# Designing a minibinder for a DUF3850 domain

The binder covers an exposed β-strand near the N-terminus of a DUF3850 domain-containing protein from Nostoc sp., along with the neighbouring face of the sheet. Its fifth strand pairs with that edge, while its first helix lies across the face. Every structure and binding verdict here comes from computation, not experiment.

Target sequence: MITTTIHTLKTVEPYFSQVREKKKTFEIRRDDRYYKVGDILKLLKYDARQQKFSGDEVLAEVTHILDNYPALEYGYVVLSIKLLE

Starting binder: GKMTDKEAKEEAAALVKVVIKKKLKLKLESIKVPKSGKLPIPPSPDELPDDDANYVIFKVKANGKNYTVLVKLPTIQGKTTTTIEIKEDPDDDQ

Each mutant is built on and compared with the incumbent, the best design so far. Residues belong to the binder unless marked as the target's.

## Mutant 1

Q: Lys22 rests on target Leu84 and Glu85, Tyr67 has no steady contact, and Thr82 and Ile84 pair with the edge strand and touch target Ile6. With leucine in place of Lys22, lysine in place of Tyr67, valine in place of Thr82 and phenylalanine in place of Ile84, should we expect improvement?

A: No, expect a steep decline. No reliable binding mode emerges, so contacts cannot identify the cause.

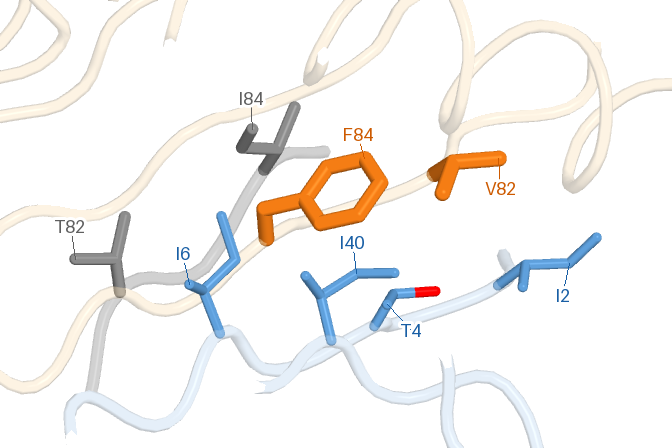
Phe84 and Val82 with target Thr4 and Ile6; old side chains are gray, new ones orange and target residues blue. In every panel, a dashed line is a polar contact in that particular model; the text follows the consensus of the predictions, so the two can differ.

## Mutant 2

Q: Thr80 hydrogen-bonds to target Thr8 and Arg33, and Glu85 touches target Thr3. How does a mutant with serine in place of Thr80 and threonine in place of Glu85 bind?

A: About as the incumbent does, by prediction. Ser80 keeps only the backbone bond to target Thr8, while Thr85 meets target Met1 and hydrogen-bonds to target Thr3. Gains and losses may cancel.

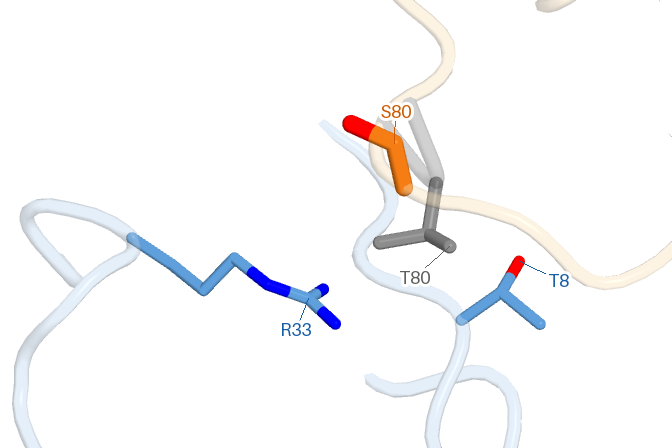
Ser80 with target Thr8 and Arg33.

## Mutant 3

Q: Lys23 bonds to target Gly38 and Glu61, Thr82 and Ile84 pair with the edge strand, and Thr83 grazes it. Could arginine in place of Lys23, alanine in place of Thr82, tyrosine in place of Thr83 and asparagine in place of Ile84 cost some grip?

A: Yes, the predicted grip loosens greatly. The complex is too uncertain to read, though shedding nonpolar surface over target Ile6 may contribute.

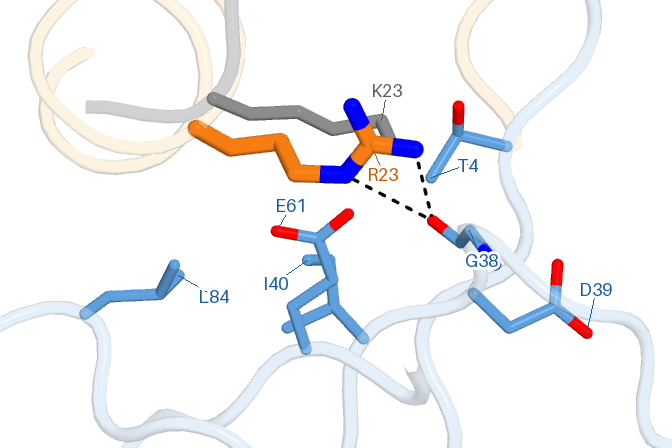
Arg23 with target Thr4, Gly38 and Glu61.

## Mutant 4

Q: Ala14 and Pro74 lack steady contacts, Thr80 meets target Thr8 and Arg33, and Glu85 meets target Thr3. Does a mutant with arginine in place of Ala14, isoleucine in place of Pro74, serine in place of Thr80 and threonine in place of Glu85 hold on more tightly?

A: Yes, by prediction, and it becomes the incumbent. Arg14 forms a salt bridge with target Glu57, despite nearby target Lys42. Ile74 stays off the interface, while unchanged Lys79 gains a bridge to target Asp32. Since Ser80 and Thr85 together were neutral before, the new charge pairs plausibly help, though no substitution is isolated.

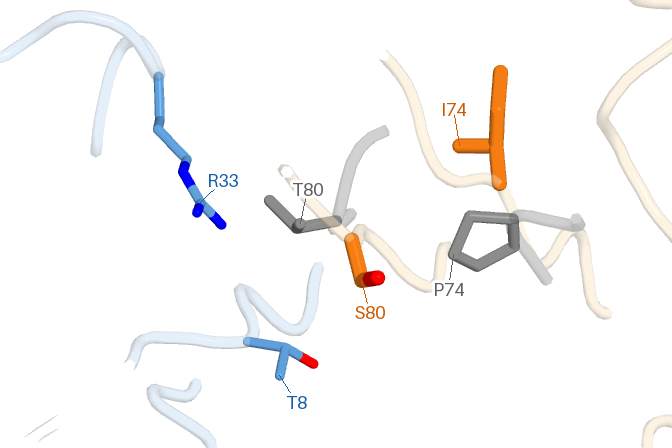
Ser80 and Ile74, shown with target Thr8 and Arg33.

## Mutant 5

Q: Leu15 and Thr82 meet target Ile6, Leu24 grazes target Ile2, and Ile86 pairs with it. Would tyrosine in place of Leu15, tryptophan in place of both Leu24 and Thr82, and methionine in place of Ile86 make a stronger or weaker candidate?

A: Weaker, the prediction says. All four add contacts, and Tyr15 hydrogen-bonds to target Lys42 and Glu57. But Glu11 loses its bridge to target Lys42 and Ser80 its backbone bond to target Thr8, suggesting that bulk displaces useful interactions.

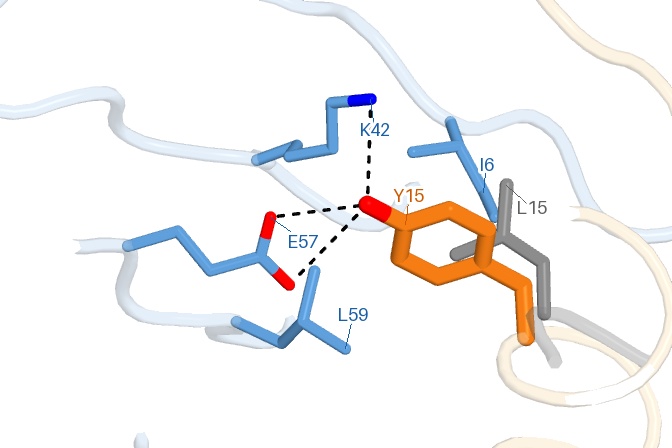
Tyr15 with target Ile6, Lys42, Glu57 and Leu59.

## Mutant 6

Q: Thr83 grazes the edge strand, and Ile84 pairs with target Thr4. Would leucine in place of Thr83 and tyrosine in place of Ile84 alter binding?

A: No, predicted binding is essentially unchanged. Leu83 lies against target Thr3 and Thr5, and Tyr84 against target Thr4 and Ile6. Lys23 loses its bridge to target Glu61, perhaps offsetting this packing.

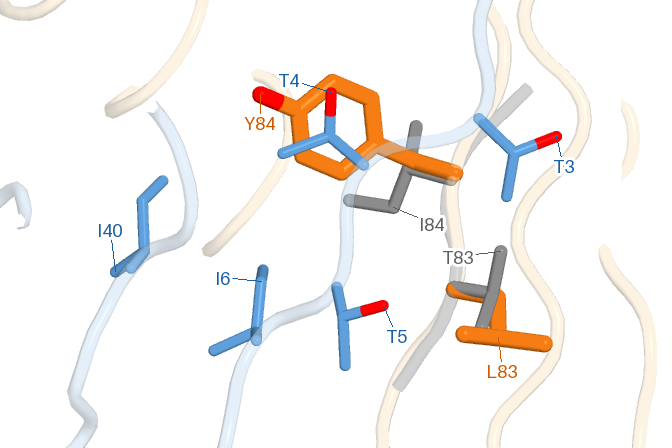
Tyr84 and Leu83 with target Thr3, Thr4, Thr5 and Ile6.

## Mutant 7

Q: Arg14 bridges to target Glu57, Val18 touches target Leu59, and Leu15 and Thr82 meet target Ile6. Should we expect improvement from histidine in place of Arg14, glutamine in place of Leu15, phenylalanine in place of Val18 and asparagine in place of Thr82?

A: No, expect a large decline. Phe18 reaches target Ile40 and Leu84 too, but His14 drops the bridge and polar Gln15 sits against nonpolar target Ile6. Either could be costly.

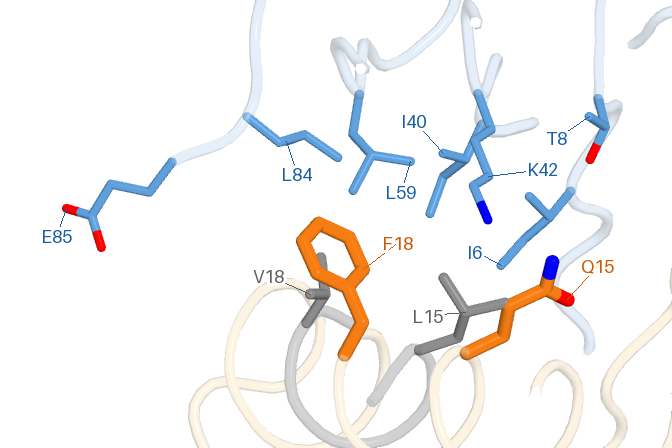
Phe18 and Gln15 with target Ile6, Ile40 and Leu59.

## Mutant 8

Q: Thr81 brushes the edge strand, and Thr82 pairs with target Ile6. How does a mutant with leucine in place of Thr81 and aspartate in place of Thr82 bind?

A: More weakly than the incumbent, as modelled. Leu81 adds little, Asp82 stays paired, and Ser80 loses its backbone bond to target Thr8. Aspartate favors strands less than threonine does, which may fray the pairing.

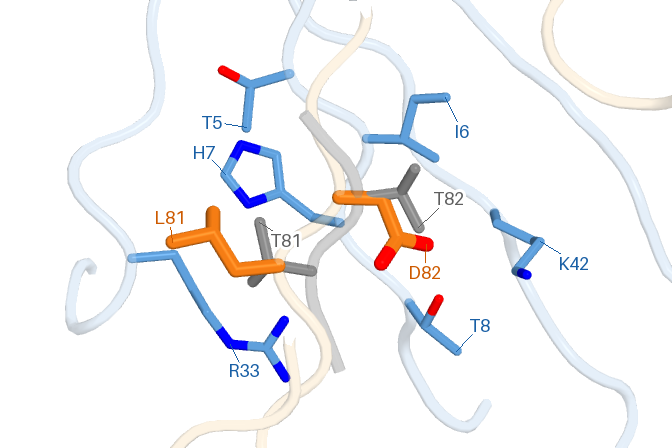
Asp82 and Leu81 with target Ile6, His7 and Thr8.

## Mutant 9

Q: Leu15 touches target Ile6, and Lys79 bridges to target Asp32. Could isoleucine in place of Leu15 and aspartate in place of Lys79 cost some grip?

A: Yes, a great deal, by prediction. Ile15 keeps its contact, while Asp79 bridges to target Arg33 instead. Ser80 and Thr85 lose contacts, so switching partners may unsettle the strand.

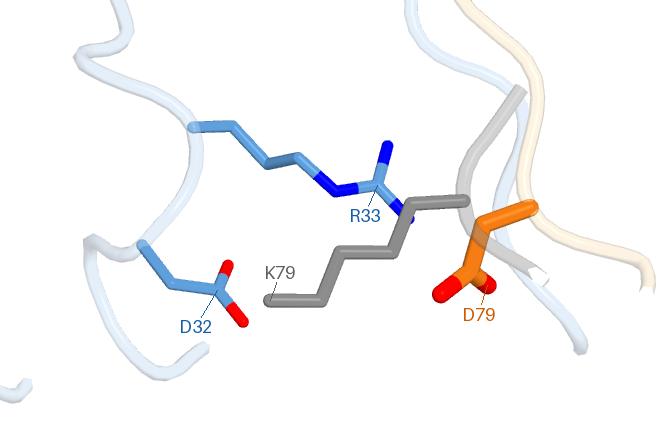
Asp79 with target Asp32 and Arg33.

## Mutant 10

Q: Arg14, Val18, Val19 and Ile86 meet target Glu57, Leu59, Thr4 and Ile2, respectively. Does a mutant with leucine in place of both Arg14 and Val19, serine in place of Val18 and valine in place of Ile86 hold on more tightly?

A: Seemingly not; its modelled grip loosens. Leu19 and Val86 preserve their contacts, but Leu14 has no steady partner and Ser18 hardly reaches target Leu59. The lost bridge and packing are likely causes.

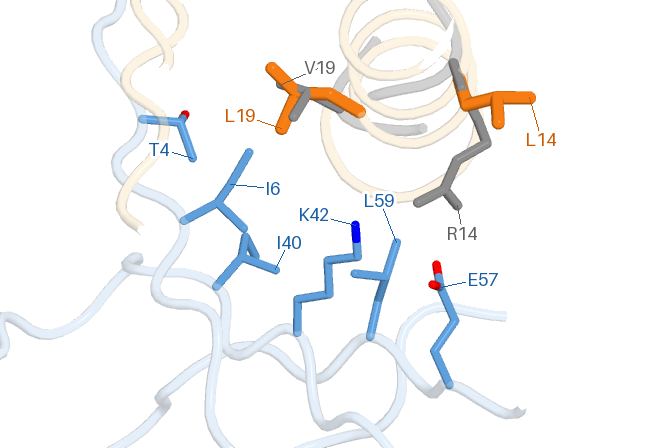
Leu19 and Leu14 with target Thr4, Lys42 and Glu57.

## Mutant 11

Q: Lys23 bonds to target Gly38 and Glu61, and Ile86 pairs with target Ile2. Would glutamine in place of Lys23 and arginine in place of Ile86 make a stronger or weaker candidate?

A: Neither; it is predicted to be equivalent. Gln23 keeps the hydrogen bond to target Gly38's backbone, and Arg86 stays paired and adds packing on target Ile2. The lost salt bridge appears dispensable here.

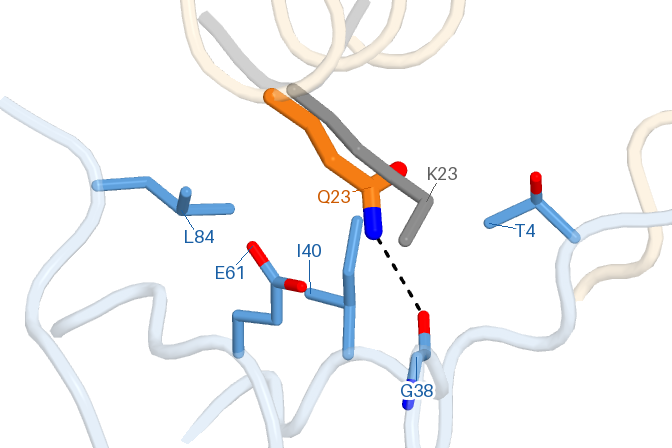
Gln23 with target Gly38, Ile40 and Glu61.

## Mutant 12

Q: Leu15 touches target Ile6, and Ile86 pairs with target Ile2. Would tyrosine in place of Leu15 and valine in place of Ile86 alter binding?

A: Yes, predicted binding is far weaker. Val86 stays paired, while Tyr15 again hydrogen-bonds to target Lys42 and Glu11 again loses its bridge. Tyrosine may be competing for that lysine. Lys23's bridge also disappears.

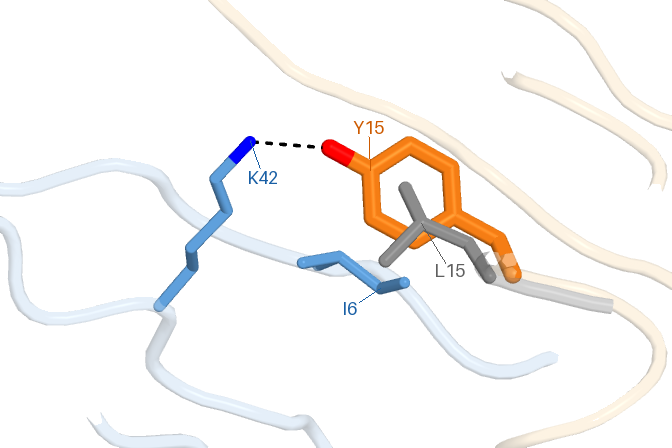
Tyr15 with target Ile6 and Lys42.

## Mutant 13

Q: Glu47 and Asn63 sit in loops without steady target contacts. With arginine in place of Glu47 and aspartate in place of Asn63, should we expect improvement?

A: Yes, improvement is expected, and this becomes the incumbent. Neither new residue steadily touches the target, so contacts do not explain the gain.

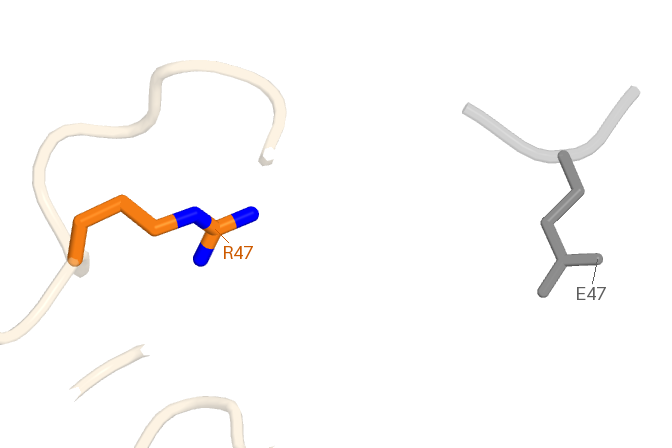
Arg47, with the old binder overlaid on the new pose and no target residue close enough to draw.

## Mutant 14

Q: Ser80 bonds to target Thr8 and Arg33, and Ile84 pairs with target Thr4. How does a mutant with arginine in place of Ser80 and tyrosine in place of Ile84 bind?

A: Far more weakly, as modelled. Tyr84 packs as in mutant 6, where it was tolerated, but Arg80 loses both bonds. Its long, positive side chain probably fits poorly beside target Arg33.

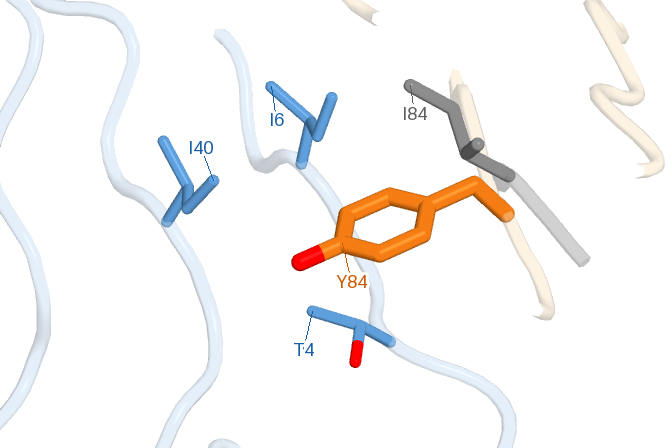
Tyr84 with target Thr4, Ile6 and Ile40.

## Mutant 15

Q: Val19 touches target Thr4, and Lys25 has no steady contact. Could lysine in place of Val19 and glutamine in place of Lys25 cost some grip?

A: Yes, the predicted grip loosens sharply. Lys19 adds hydrogen bonds to target Ile2 and Thr4, and Gln25 stays clear. The contacts leave this unexplained, although partly burying a charge may be costly.

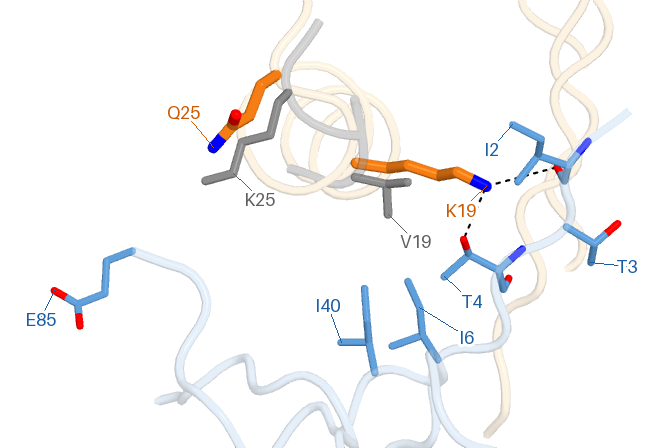
Lys19 and Gln25, shown with target Ile2 and Thr4.

## Mutant 16

Q: Glu11 bridges to target Lys42, and Lys79 to target Asp32. Does a mutant with tyrosine in place of Glu11 and glutamate in place of Lys79 hold on more tightly?

A: Seemingly not; its computed grip is much looser. Tyr11 offers only a hydrogen bond, Glu79 switches to target Arg33, and Ser80 leaves target Thr8. The new partners apparently cannot replace the old charge pairs.

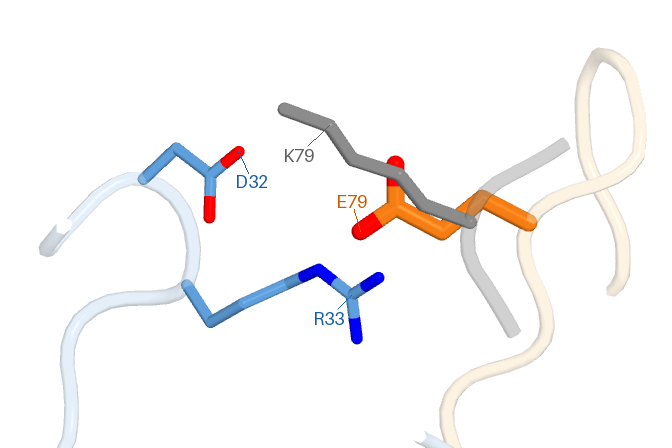
Glu79 with target Asp32 and Arg33.

## Mutant 17

Q: Glu11, Lys79 and Ser80 bond to target Lys42, Asp32 and Thr8, respectively, and Thr81 brushes the edge strand. Would valine in place of Glu11, arginine in place of Lys79, aspartate in place of Ser80 and leucine in place of Thr81 make a stronger or weaker candidate?

A: Much weaker, by prediction. Arg79 keeps its bridge but approaches like-charged target Arg33. Val11 and Asp80 lose their bonds, probably weakening both helix and strand contacts.

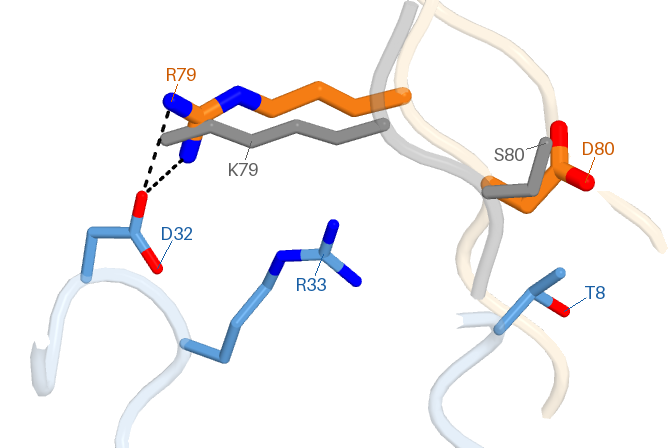
Arg79 and Asp80 with target Thr8, Asp32 and Arg33.

## Mutant 18

Q: Lys22 rests on target Leu84 and Glu85, Lys23 bonds to target Gly38 and Glu61, Lys79 bridges to target Asp32, and Thr83 grazes the edge strand. Would glutamate in place of Lys22, asparagine in place of Lys23, aspartate in place of Lys79 and lysine in place of Thr83 alter binding?

A: Yes, predicted binding is far weaker. Lys83 hydrogen-bonds to target Thr5, but Asn23 seems too short to keep either bond. Glu22 and Asp79 sit beside acidic target residues, likely adding repulsion despite Asp79's bridge to target Arg33.

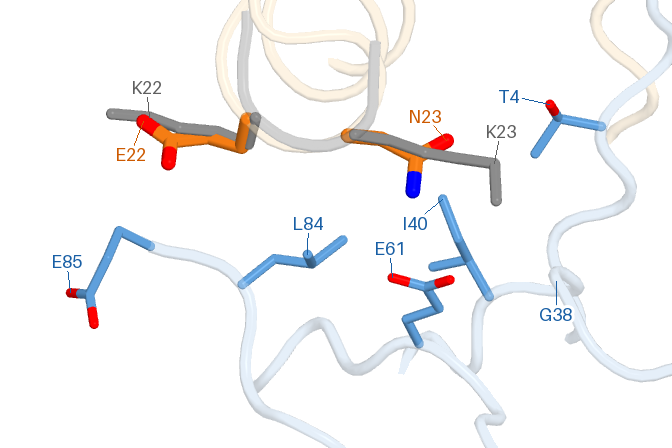
Asn23 and Glu22 with target Gly38, Glu61 and Glu85.

## Mutant 19

Q: Leu15 touches target Ile6 and Leu59, Lys79 bridges to target Asp32, Ile84 pairs with target Thr4, and Lys87 grazes target Met1. Should we expect improvement from glutamate in place of Leu15, tyrosine in place of Lys79, glutamine in place of Ile84 and phenylalanine in place of Lys87?

A: No, expect a large decline. Glu15 bridges to target Lys42, Tyr79 moves to target Thr8, Lys10 and Phe53, and Phe87 rests on target Met1. The bridges from positions 14 and 79 vanish, probably outweighing these additions.

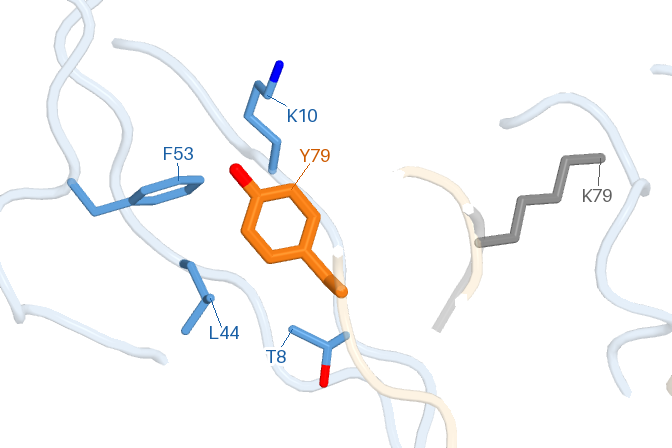
Tyr79 with target Thr8, Lys10 and Phe53, the old binder overlaid on the new pose.

## What the target wants

The best design is mutant 13, carrying Arg14, Arg47, Asp63, Ile74, Ser80 and Thr85. It is predicted to bind far better than the starting binder, with a confidently modelled interface.

Final sequence: GKMTDKEAKEEAARLVKVVIKKKLKLKLESIKVPKSGKLPIPPSPDRLPDDDANYVIFKVKADGKNYTVLVKLITIQGKSTTTITIKEDPDDDQ

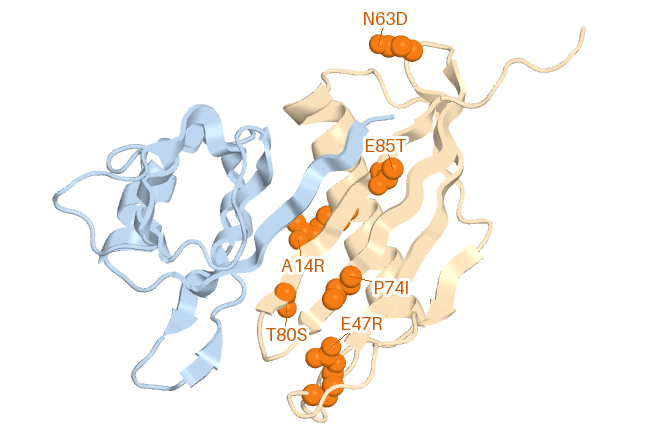
The final complex, with the target pale blue, the binder pale orange and side chains that differ from the start as orange spheres.

The predictions favor an unbroken strand pairing, with positions 80, 82, 84 and 86 bonded to the backbone of target Thr8, Ile6, Thr4 and Ile2. They prefer serine or threonine at 80 and threonine at 82, while 83 to 86 tolerate more variety.

On the helix, they favor moderately sized nonpolar residues, Leu15, Val18 and Val19, over target Ile6, Leu59 and Thr4. Lys22 rests on target Leu84 and Glu85, and position 23 suits lysine or glutamine reaching target Gly38. Around these, the preferred charge pairs are Glu11 with target Lys42, Arg14 with target Glu57, and Lys79 with target Asp32.

The predictions disfavor tyrosine or polar residues at 15, lysine at 19, acids at 79 and charges at 80. These preferences are inferred from substitutions made in groups, but repeatedly, extra contacts fail to make up for disturbed strand pairing or lost charge pairs.